The target is an ADP-ribosyl-(dinitrogen reductase) hydrolase from Betaproteobacteria, or possibly one domain of it: MLLNNIVIVPEIRHKLETKHQVREIEVHQCFLNRDGPYVEDTEEEHATDSGYPTEWFVAETDKGRLLKVFFVYENGNVYVKSAFDANEKSIALYEQERDAAG

The starting binder is a nanobody of 121 residues: QVQLVESGGGMVQPGGSLRLSCAASGFTFRGYSMSWVRRAPGKGPEWVSYISARYGRTDYADSVKGRFTISRDNAKNTLYLQMNSLKPEDTALYYCARNKFYYDKPYYDIWGQGTQVTVSS

This is the structural model for those sequences.
């Protein structure tokens, strides 16, 4: 997945900064640093109007901050939906998914 | 029960070496970046080094760069600090710490009890 196809719209950027204390550059770093699969989010509250699934992964920023990043891949673009500090449940689940893929 | 337990401290002569260990339990160790922090007598905490969770990223304080090596074994839930060419100014209580972040700024949410390193003739 190419960095030049990552889209963070102004509303999402504002939410990341103010609600989650995540800088836009940290999200780009997470896509670059990812070492593991994209996991499909089956939570109904995260379903999209477009029908494209929401996907997530856990990765580190360049400074080692571990974020859970949510996005939708649609027509060649990666639309970031959210990103925040990964909790213990998400870390453990992602390691299971990573081990299964590997 | 989240816990970090340091070991491997001791007394050494200048120029000597020690390897510190930090055993982690109660959390998904391989998912966290970790730091070593030291506190010399009469001083506040001084960051020594960090290592990322899984991508091999490390960094060191200038005072220890080239002499200390941080590493981890995620299968054993253990953090290490190899200390070579030790100097009297390295004398301190050494802690391992789990990193958290406020924006891009690290802080430590879990600490161990520390292990004493004393470097003297």
């Amino acid at each position: 997945m190419l960095l030049n196809n990552i889209v963070i719209v102004p509303e999402i950027r504002h939410k990341l900064e103010t609600k989650h204390q995540v800088r836009e550059i940290e999200v780009h770093q997470c896509f670059l640093n990812r070492d593991g699969p994209y996991v499909e989010d089956t939570e109904e509250e995260h379903a999209t109007d477009s029908g494209y699934p929401t996907e997530w992964f856990v990765a580190e920023t360049d400074k080692g901050r571990l974020l859970k990043v949510f996005f939708v891949y649609e027509n060649g673009n990666v639309y970031v939906k959210s990103a925040f500090d990964a909790n213990e449940k998400s870390i453990a689940l992602y390691e299971q998914e990573r081990d299964a893929a590997g | 029960q989240v816990q970090l337990v340091e070991s491997g401290g001791g007394m050494v002569q200048p120029g000597g070496s020690l390897r510190l260990s930090c055993a982690a339990s109660g959390f998904t160790f391989r998912g966290y970046s970790m730091s070593w922090v030291r506190r010399a007598p009469g001083k506040g905490p001084e960051w020594v080094s960090y290592i990322s969770a899984r991508y091999g990223r490390t960094d060191y304080a200038d005072s220890v760069k080239g002499r200390f090596t941080i590493s981890r074994d995620n299968a054993k839930n253990t953090l290490y600090l190899q200390m070579n060419s030790l100097k009297p100014e390295d004398t301190a209580l050494y802690y391992c710490a789990r990193n958290k972040f406020y924006y891009d700024k690290p802080y430590y949410d879990i600490w161990g009890q520390g292990t004493q390193v004393t470097v003297s003739s």

The site on the target centres on strand residues Val58, Glu60 and Leu66 and the turn from Asp62 to Arg65. Around them lie a patch with Glu17, Gln21 and Arg23, a loop from Asn33 to Asp35, and a helix bearing Glu88, Ile91, Glu95 and Arg98. Numbering runs sequentially along each chain and follows no antibody scheme.

All structures and outcomes here are computed predictions, so real binding may differ. Each candidate makes one or two swaps in the template, the best design so far, and is compared with it.

What happens when Tyr103Ile puts a branched hydrocarbon in the binder's CDR3? The swap is predicted to be damaging. Tyrosine rests against the target's Gln21 and Arg23 and hydrogen bonds to the backbone of Glu17, while its own backbone bonds to Arg65. Isoleucine has neither ring nor hydroxyl, and this candidate cannot be docked reliably.

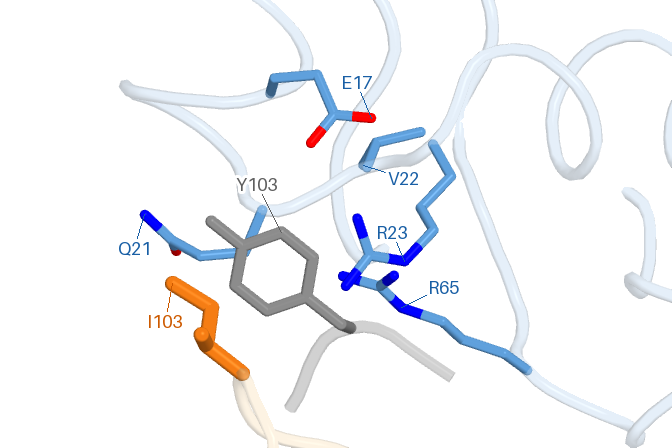
Tyr103Ile is laid onto the template's pose, with the old side chain gray, the new one orange, and target residues including Glu17, Gln21 and Arg23 blue. Only one of the repeated predictions is pictured each time, with dashes for its possible hydrogen bonds; the text counts only contacts that most of the models share.

How does a small polar residue fare there, with Tyr103Thr? This candidate is expected to be a weaker binder, and its placement is uncertain. Threonine has a hydroxyl, but is probably too short to reach the target's Glu17 or to cover Gln21 and Arg23.

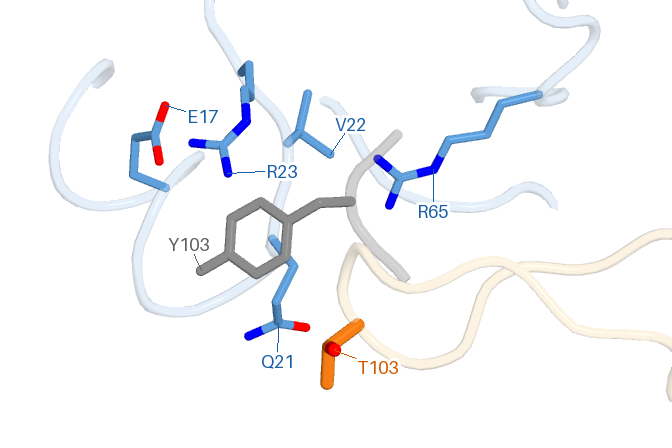
Tyr103Thr is overlaid on the template's pose near target Glu17, Gln21 and Arg23.

What of Asp104Trp, one step along CDR3? It is predicted to destabilize the complex. Aspartate forms a salt bridge with the target's Lys63, which a bulky, neutral indole cannot reproduce. No dependable structure emerges to show where the tryptophan would settle.

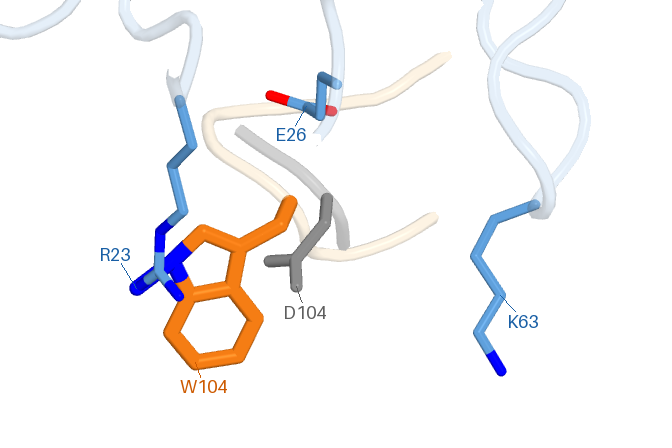
Asp104Trp appears beside target Arg23, Glu26 and Lys63.

What if Arg57Glu in CDR2 is paired with Tyr103Leu? The pair is predicted to be harmful and leaves the binding mode unresolved. Arg57 hydrogen bonds to the target's Asn33 and pairs with Asp62, so an acid here may be repelled. Leucine also lacks the tyrosine hydroxyl, and either swap could be responsible.

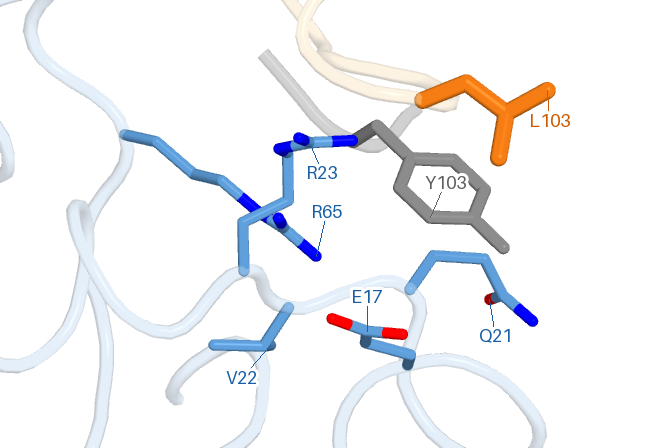
Tyr103Leu is shown with target Glu17, Gln21 and Arg23.

How does the binder respond to Phe101Gln in CDR3? It is predicted to bind worse, with no clear orientation on the target. Phenylalanine lies across the target's Lys63, Gly64 and Arg65. A flat ring can cover a glycine and the hydrocarbon stems of its neighbours, which flexible, polar glutamine probably does less well.

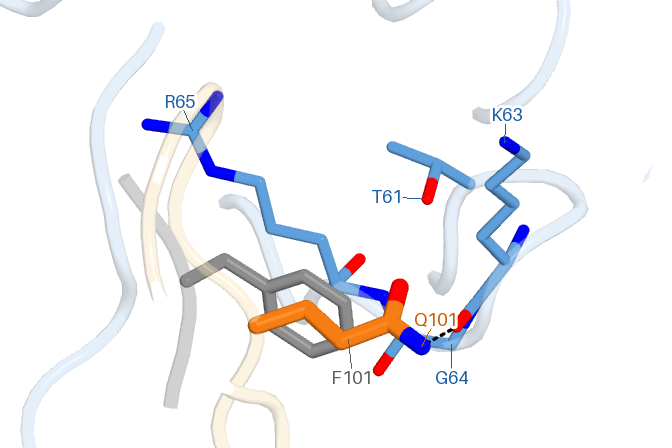
Phe101Gln faces target Lys63, Gly64 and Arg65.

What comes of combining Tyr32Arg in CDR1 with Tyr55Thr in CDR2? Together they are predicted to be damaging. Tyr32 hydrogen bonds to the target's Glu88 and leans on Ile91, while Tyr55 bonds to the backbone of Asn33 and Asp35 and touches Glu60. Both rings go at once and the new contacts are uncertain, so the cost cannot be divided between them.

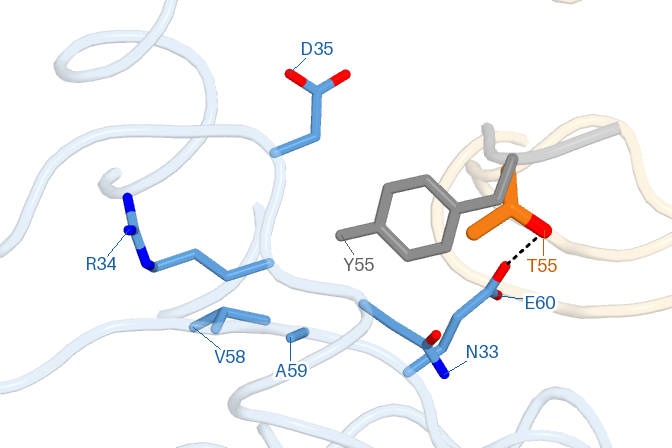
Tyr55Thr is drawn with target Asn33, Asp35 and Glu60.

What does an added ring do in CDR2, through Ser52Tyr? A weaker binder is expected. Serine only grazes the target's Glu60, but little contact need not mean spare room. Tyrosine may crowd this spot, although the modelled complex is too uncertain to confirm a clash.

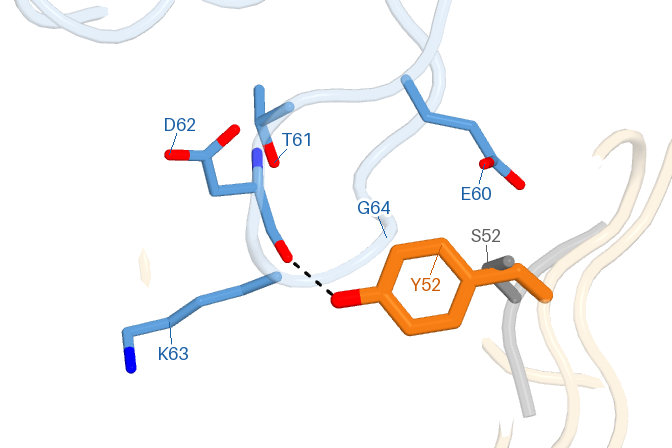
Ser52Tyr sits by the target stretch from Glu60 to Gly64.

And if Phe101Gly removes a CDR3 side chain altogether? The swap is predicted to be harmful, and no trustworthy arrangement results. Glycine has no side chain to lay over the target's Lys63 to Arg65, and it may loosen the loop. Taken with the glutamine result, this suggests that the ring's packing matters.

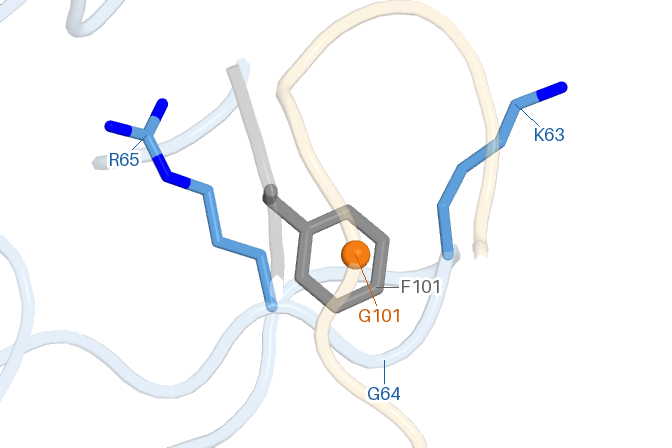
Phe101Gly is seen against target Lys63, Gly64 and Arg65.

How about Ser52His, which brings a smaller ring than tyrosine? This candidate is predicted to bind worse. Histidine could in principle hydrogen bond to the target's Glu60, which serine just brushes, but no convincing fit is found. Both rings may be too bulky for this position.

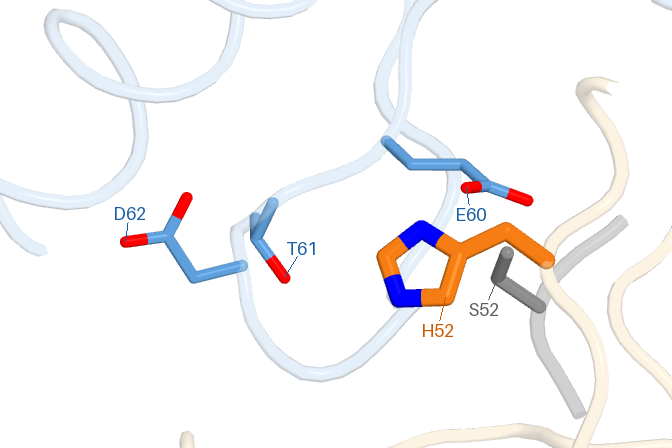
Ser52His appears with target Glu60, Thr61 and Asp62.

What does histidine do in CDR1, as Ser33His? It is predicted to destabilize the complex. The binder's Ser33 makes only glancing contact with the target's Gly64, and the candidate cannot be placed with confidence, so the contacts do not explain the result.

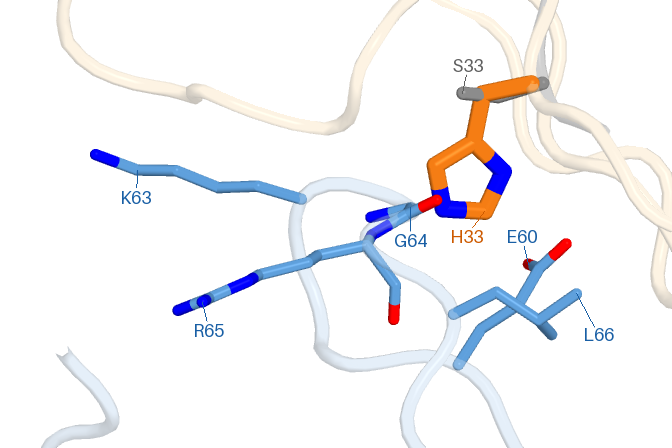
Ser33His is laid onto the template's pose near target Glu60, Gly64 and Leu66.

What follows when Arg54Leu trades charge for hydrocarbon in CDR2? The swap is predicted to be strongly advantageous, and this candidate becomes the template. Arginine forms a salt bridge with the target's Glu95, but also sits near the like charge of the target's Arg98. Leucine nestles against both of these and against Val58, Glu60 and Leu66, and its backbone hydrogen bonds to Glu60.

The binder's Tyr55 and Arg57 also gain bonds to Glu60, while Thr28 and Arg30 give up some contact with the helix. Filling a partly nonpolar hollow and relieving repulsion plausibly outweigh the lost salt bridge.

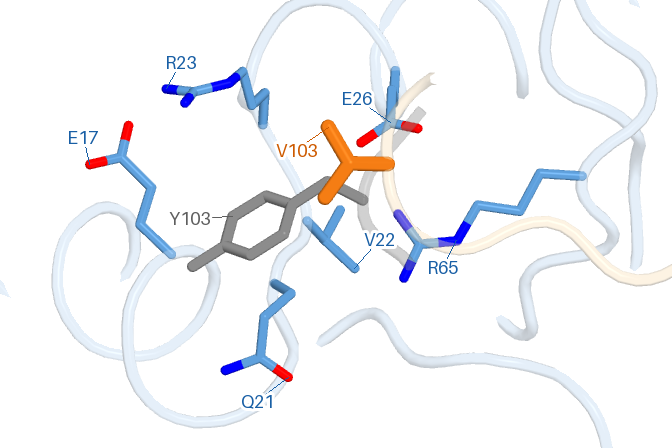
Arg54Leu is shown with the old binder laid onto the new pose, among target Val58, Glu60, Leu66, Glu95 and Arg98.

How does this template take Tyr55Leu together with Tyr103Asn? The candidate is expected to be a weaker binder. Leu55 keeps its contacts with the target's Glu60 but loses Asn33, Arg34 and the bond to the Asp35 backbone. Asn103 gains a backbone bond with the target's Gln21 but loses Glu17 and Arg65, and the binder's Asp104 loses a salt bridge to Arg23. Both shorter residues seem to lack tyrosine's reach, though their effects are not separated.

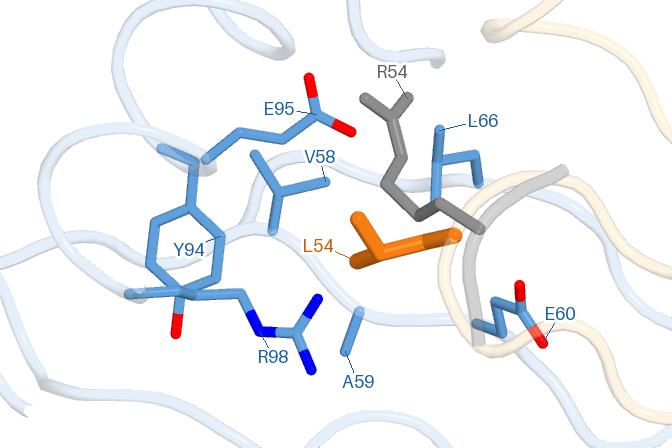
Tyr103Asn is drawn beside target Glu17, Gln21, Arg23 and Arg65.

What is the effect of Gly56Asp in CDR2? It is predicted to be damaging. Glycine skims the target's Glu60, whereas aspartate finds no lasting partner. The binder's Tyr50 and Tyr55 gain hydrogen bonds, but Leu54 loses its hold on Glu60 and Tyr55 leaves the target's Asn33. The new side chain may shift the loop.

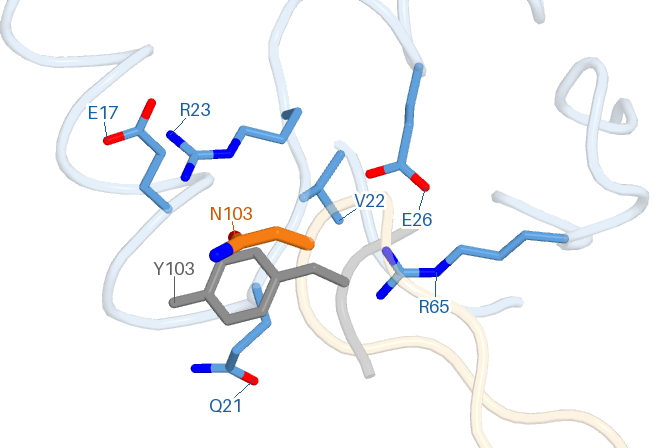
Gly56Asp is shown with no target residue close enough to draw.

Where does Leu54Pro combined with Tyr103Thr lead? The candidate is predicted to bind far worse, and its position on the target is unsettled. Proline has no amide hydrogen and constrains the backbone, so it may disrupt leucine's bond to the target's Glu60 along with its packing. Thr103 is already unfavorable in the starting design, so proline cannot take all the blame.

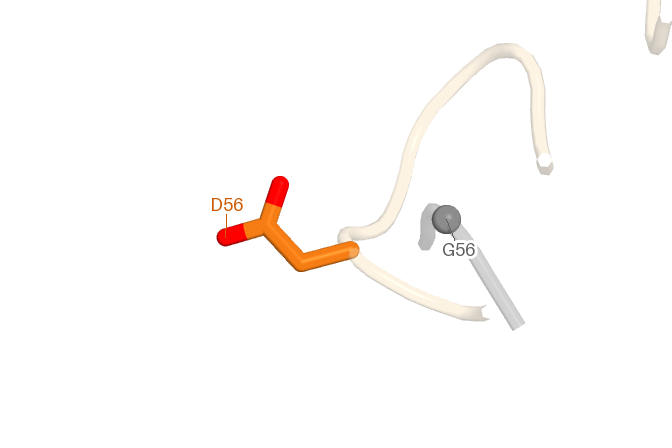
Leu54Pro is overlaid on the template's pose near target Val58, Glu60 and Leu66.

What happens when two serines change together, in Ser33Glu and Ser52Thr? The pair is predicted to be helpful, and both swaps enter the template. Thr52 keeps the hydrogen bond that serine by now makes to the target's Glu60, and adds packing against Glu60 and Gly64. Glu33 gives up serine's bond to the Gly64 backbone and hardly meets the target. The binder's Ala53 trades a bond to Glu60 for contact with Leu66. Threonine's extra methyl may fit where rings do not, but neither swap is tested alone.

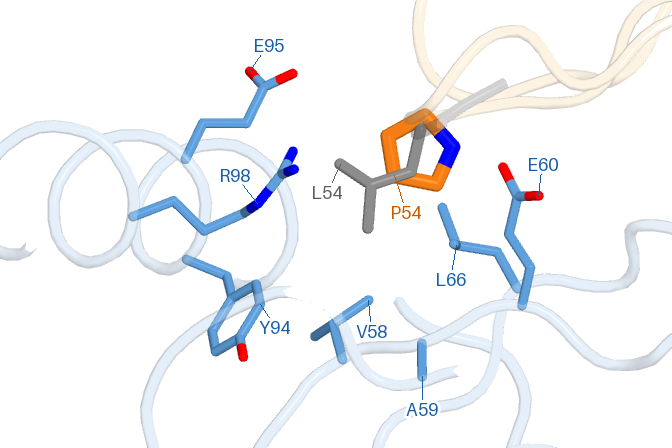
Ser52Thr and Ser33Glu appear with target Glu60, Lys63 and Gly64.

How does a neutral polar side chain behave in CDR2, with Leu54Gln? It is predicted to destabilize the complex greatly. Glutamine keeps leucine's contacts with the target's Glu60 and Leu66 and even adds a hydrogen bond to Glu95, while the binder's Ala53 loses touch with Leu66. These changes hardly explain so large a drop. A likely cost is stripping water from an amide in a hollow that prefers hydrocarbon.

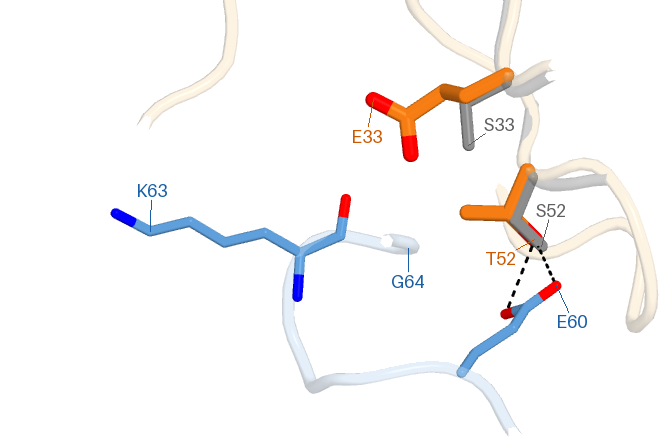
Leu54Gln sits among target Glu60, Leu66 and Glu95.

What about Gly56Lys alongside Tyr103Gln? A much weaker binder is expected. Lysine, like glycine, scarcely reaches the target's Glu60 and forms no salt bridge. Gln103 retains the target's Gln21, Arg23 and Arg65 and adds a backbone bond to Gln21, but loses Glu17. The binder's Ala53 returns from Leu66 to Glu60. Losing either glycine's flexibility or tyrosine's reach could contribute.

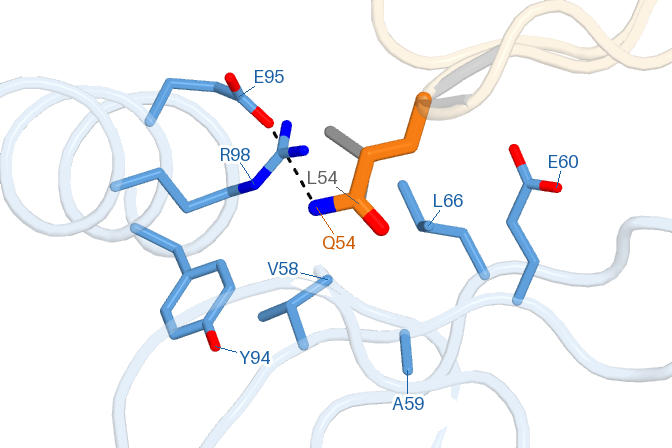
Tyr103Gln is seen with target Glu17, Gln21, Arg23 and Arg65.

What does Gly31Thr bring to CDR1? It is predicted to stabilize the complex and is carried forward. Glycine makes only faint contact with the target's Leu66 and Ile91, whereas threonine presses against Glu88 and Ile91. The binder's Leu54 and Tyr55 gain contact with the target's Glu95 and Arg98 respectively, though Ala53 leaves Leu66. The small branched side chain appears to seat the binder more closely along the helix.

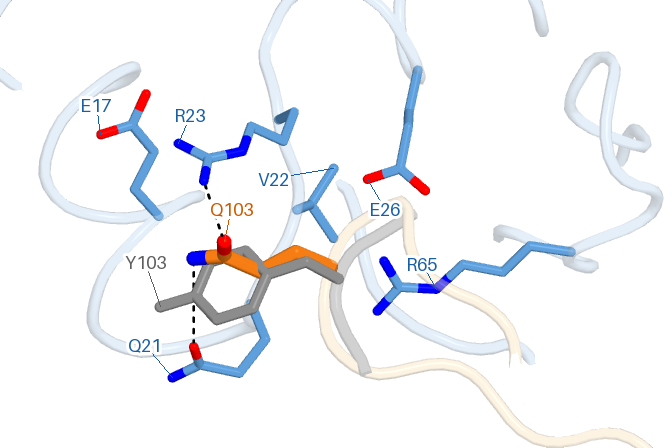
Gly31Thr is drawn next to target Glu88 and Ile91.

The best design overall carries Gly31Thr, Ser33Glu, Ser52Thr and Arg54Leu, and is predicted to bind far better than the start, with a confidently modelled interface: QVQLVESGGGMVQPGGSLRLSCAASGFTFRTYEMSWVRRAPGKGPEWVSYITALYGRTDYADSVKGRFTISRDNAKNTLYLQMNSLKPEDTALYYCARNKFYYDKPYYDIWGQGTQVTVSS

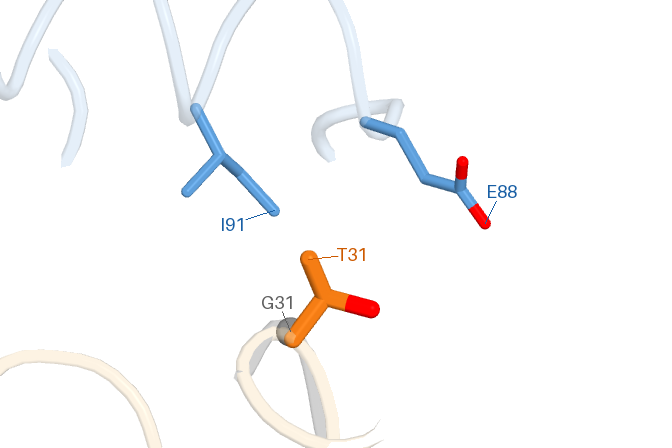
The whole final complex shows the target in pale blue, the binder in pale orange, and the side chains that differ from the start as orange spheres.



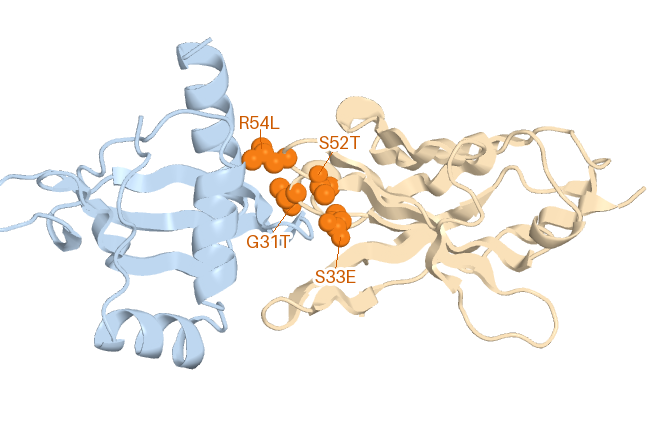

For this target, the predictions favor a binder whose CDR2 gathers around the target's Glu60. The clearest preference is for nonpolar leucine at binder position 54, against the target's Val58 and Leu66. Around it, the favored design has a small hydroxyl residue at 52, tyrosine at 55, glycine at 56, and arginine at 57 to pair with Glu60. The evidence for Thr52, Tyr55 and Arg57 rests on contacts and paired swaps.

In CDR3, the predictions favor Phe101 over the target's turn, Tyr103 reaching to Glu17, and Asp104 near the basic Arg23 and Lys63. In CDR1 they favor Thr31 against the helix, where the binder's Thr28 and Arg30 engage Glu88 and Glu95. They argue against arginine or glutamine at 54, rings at 52, histidine at 33, tryptophan at 104, and giving up Gly56 or the rings at 101 and 103. An extra hydrogen bond or salt bridge is not enough to expect stronger binding when it replaces a snug nonpolar fit.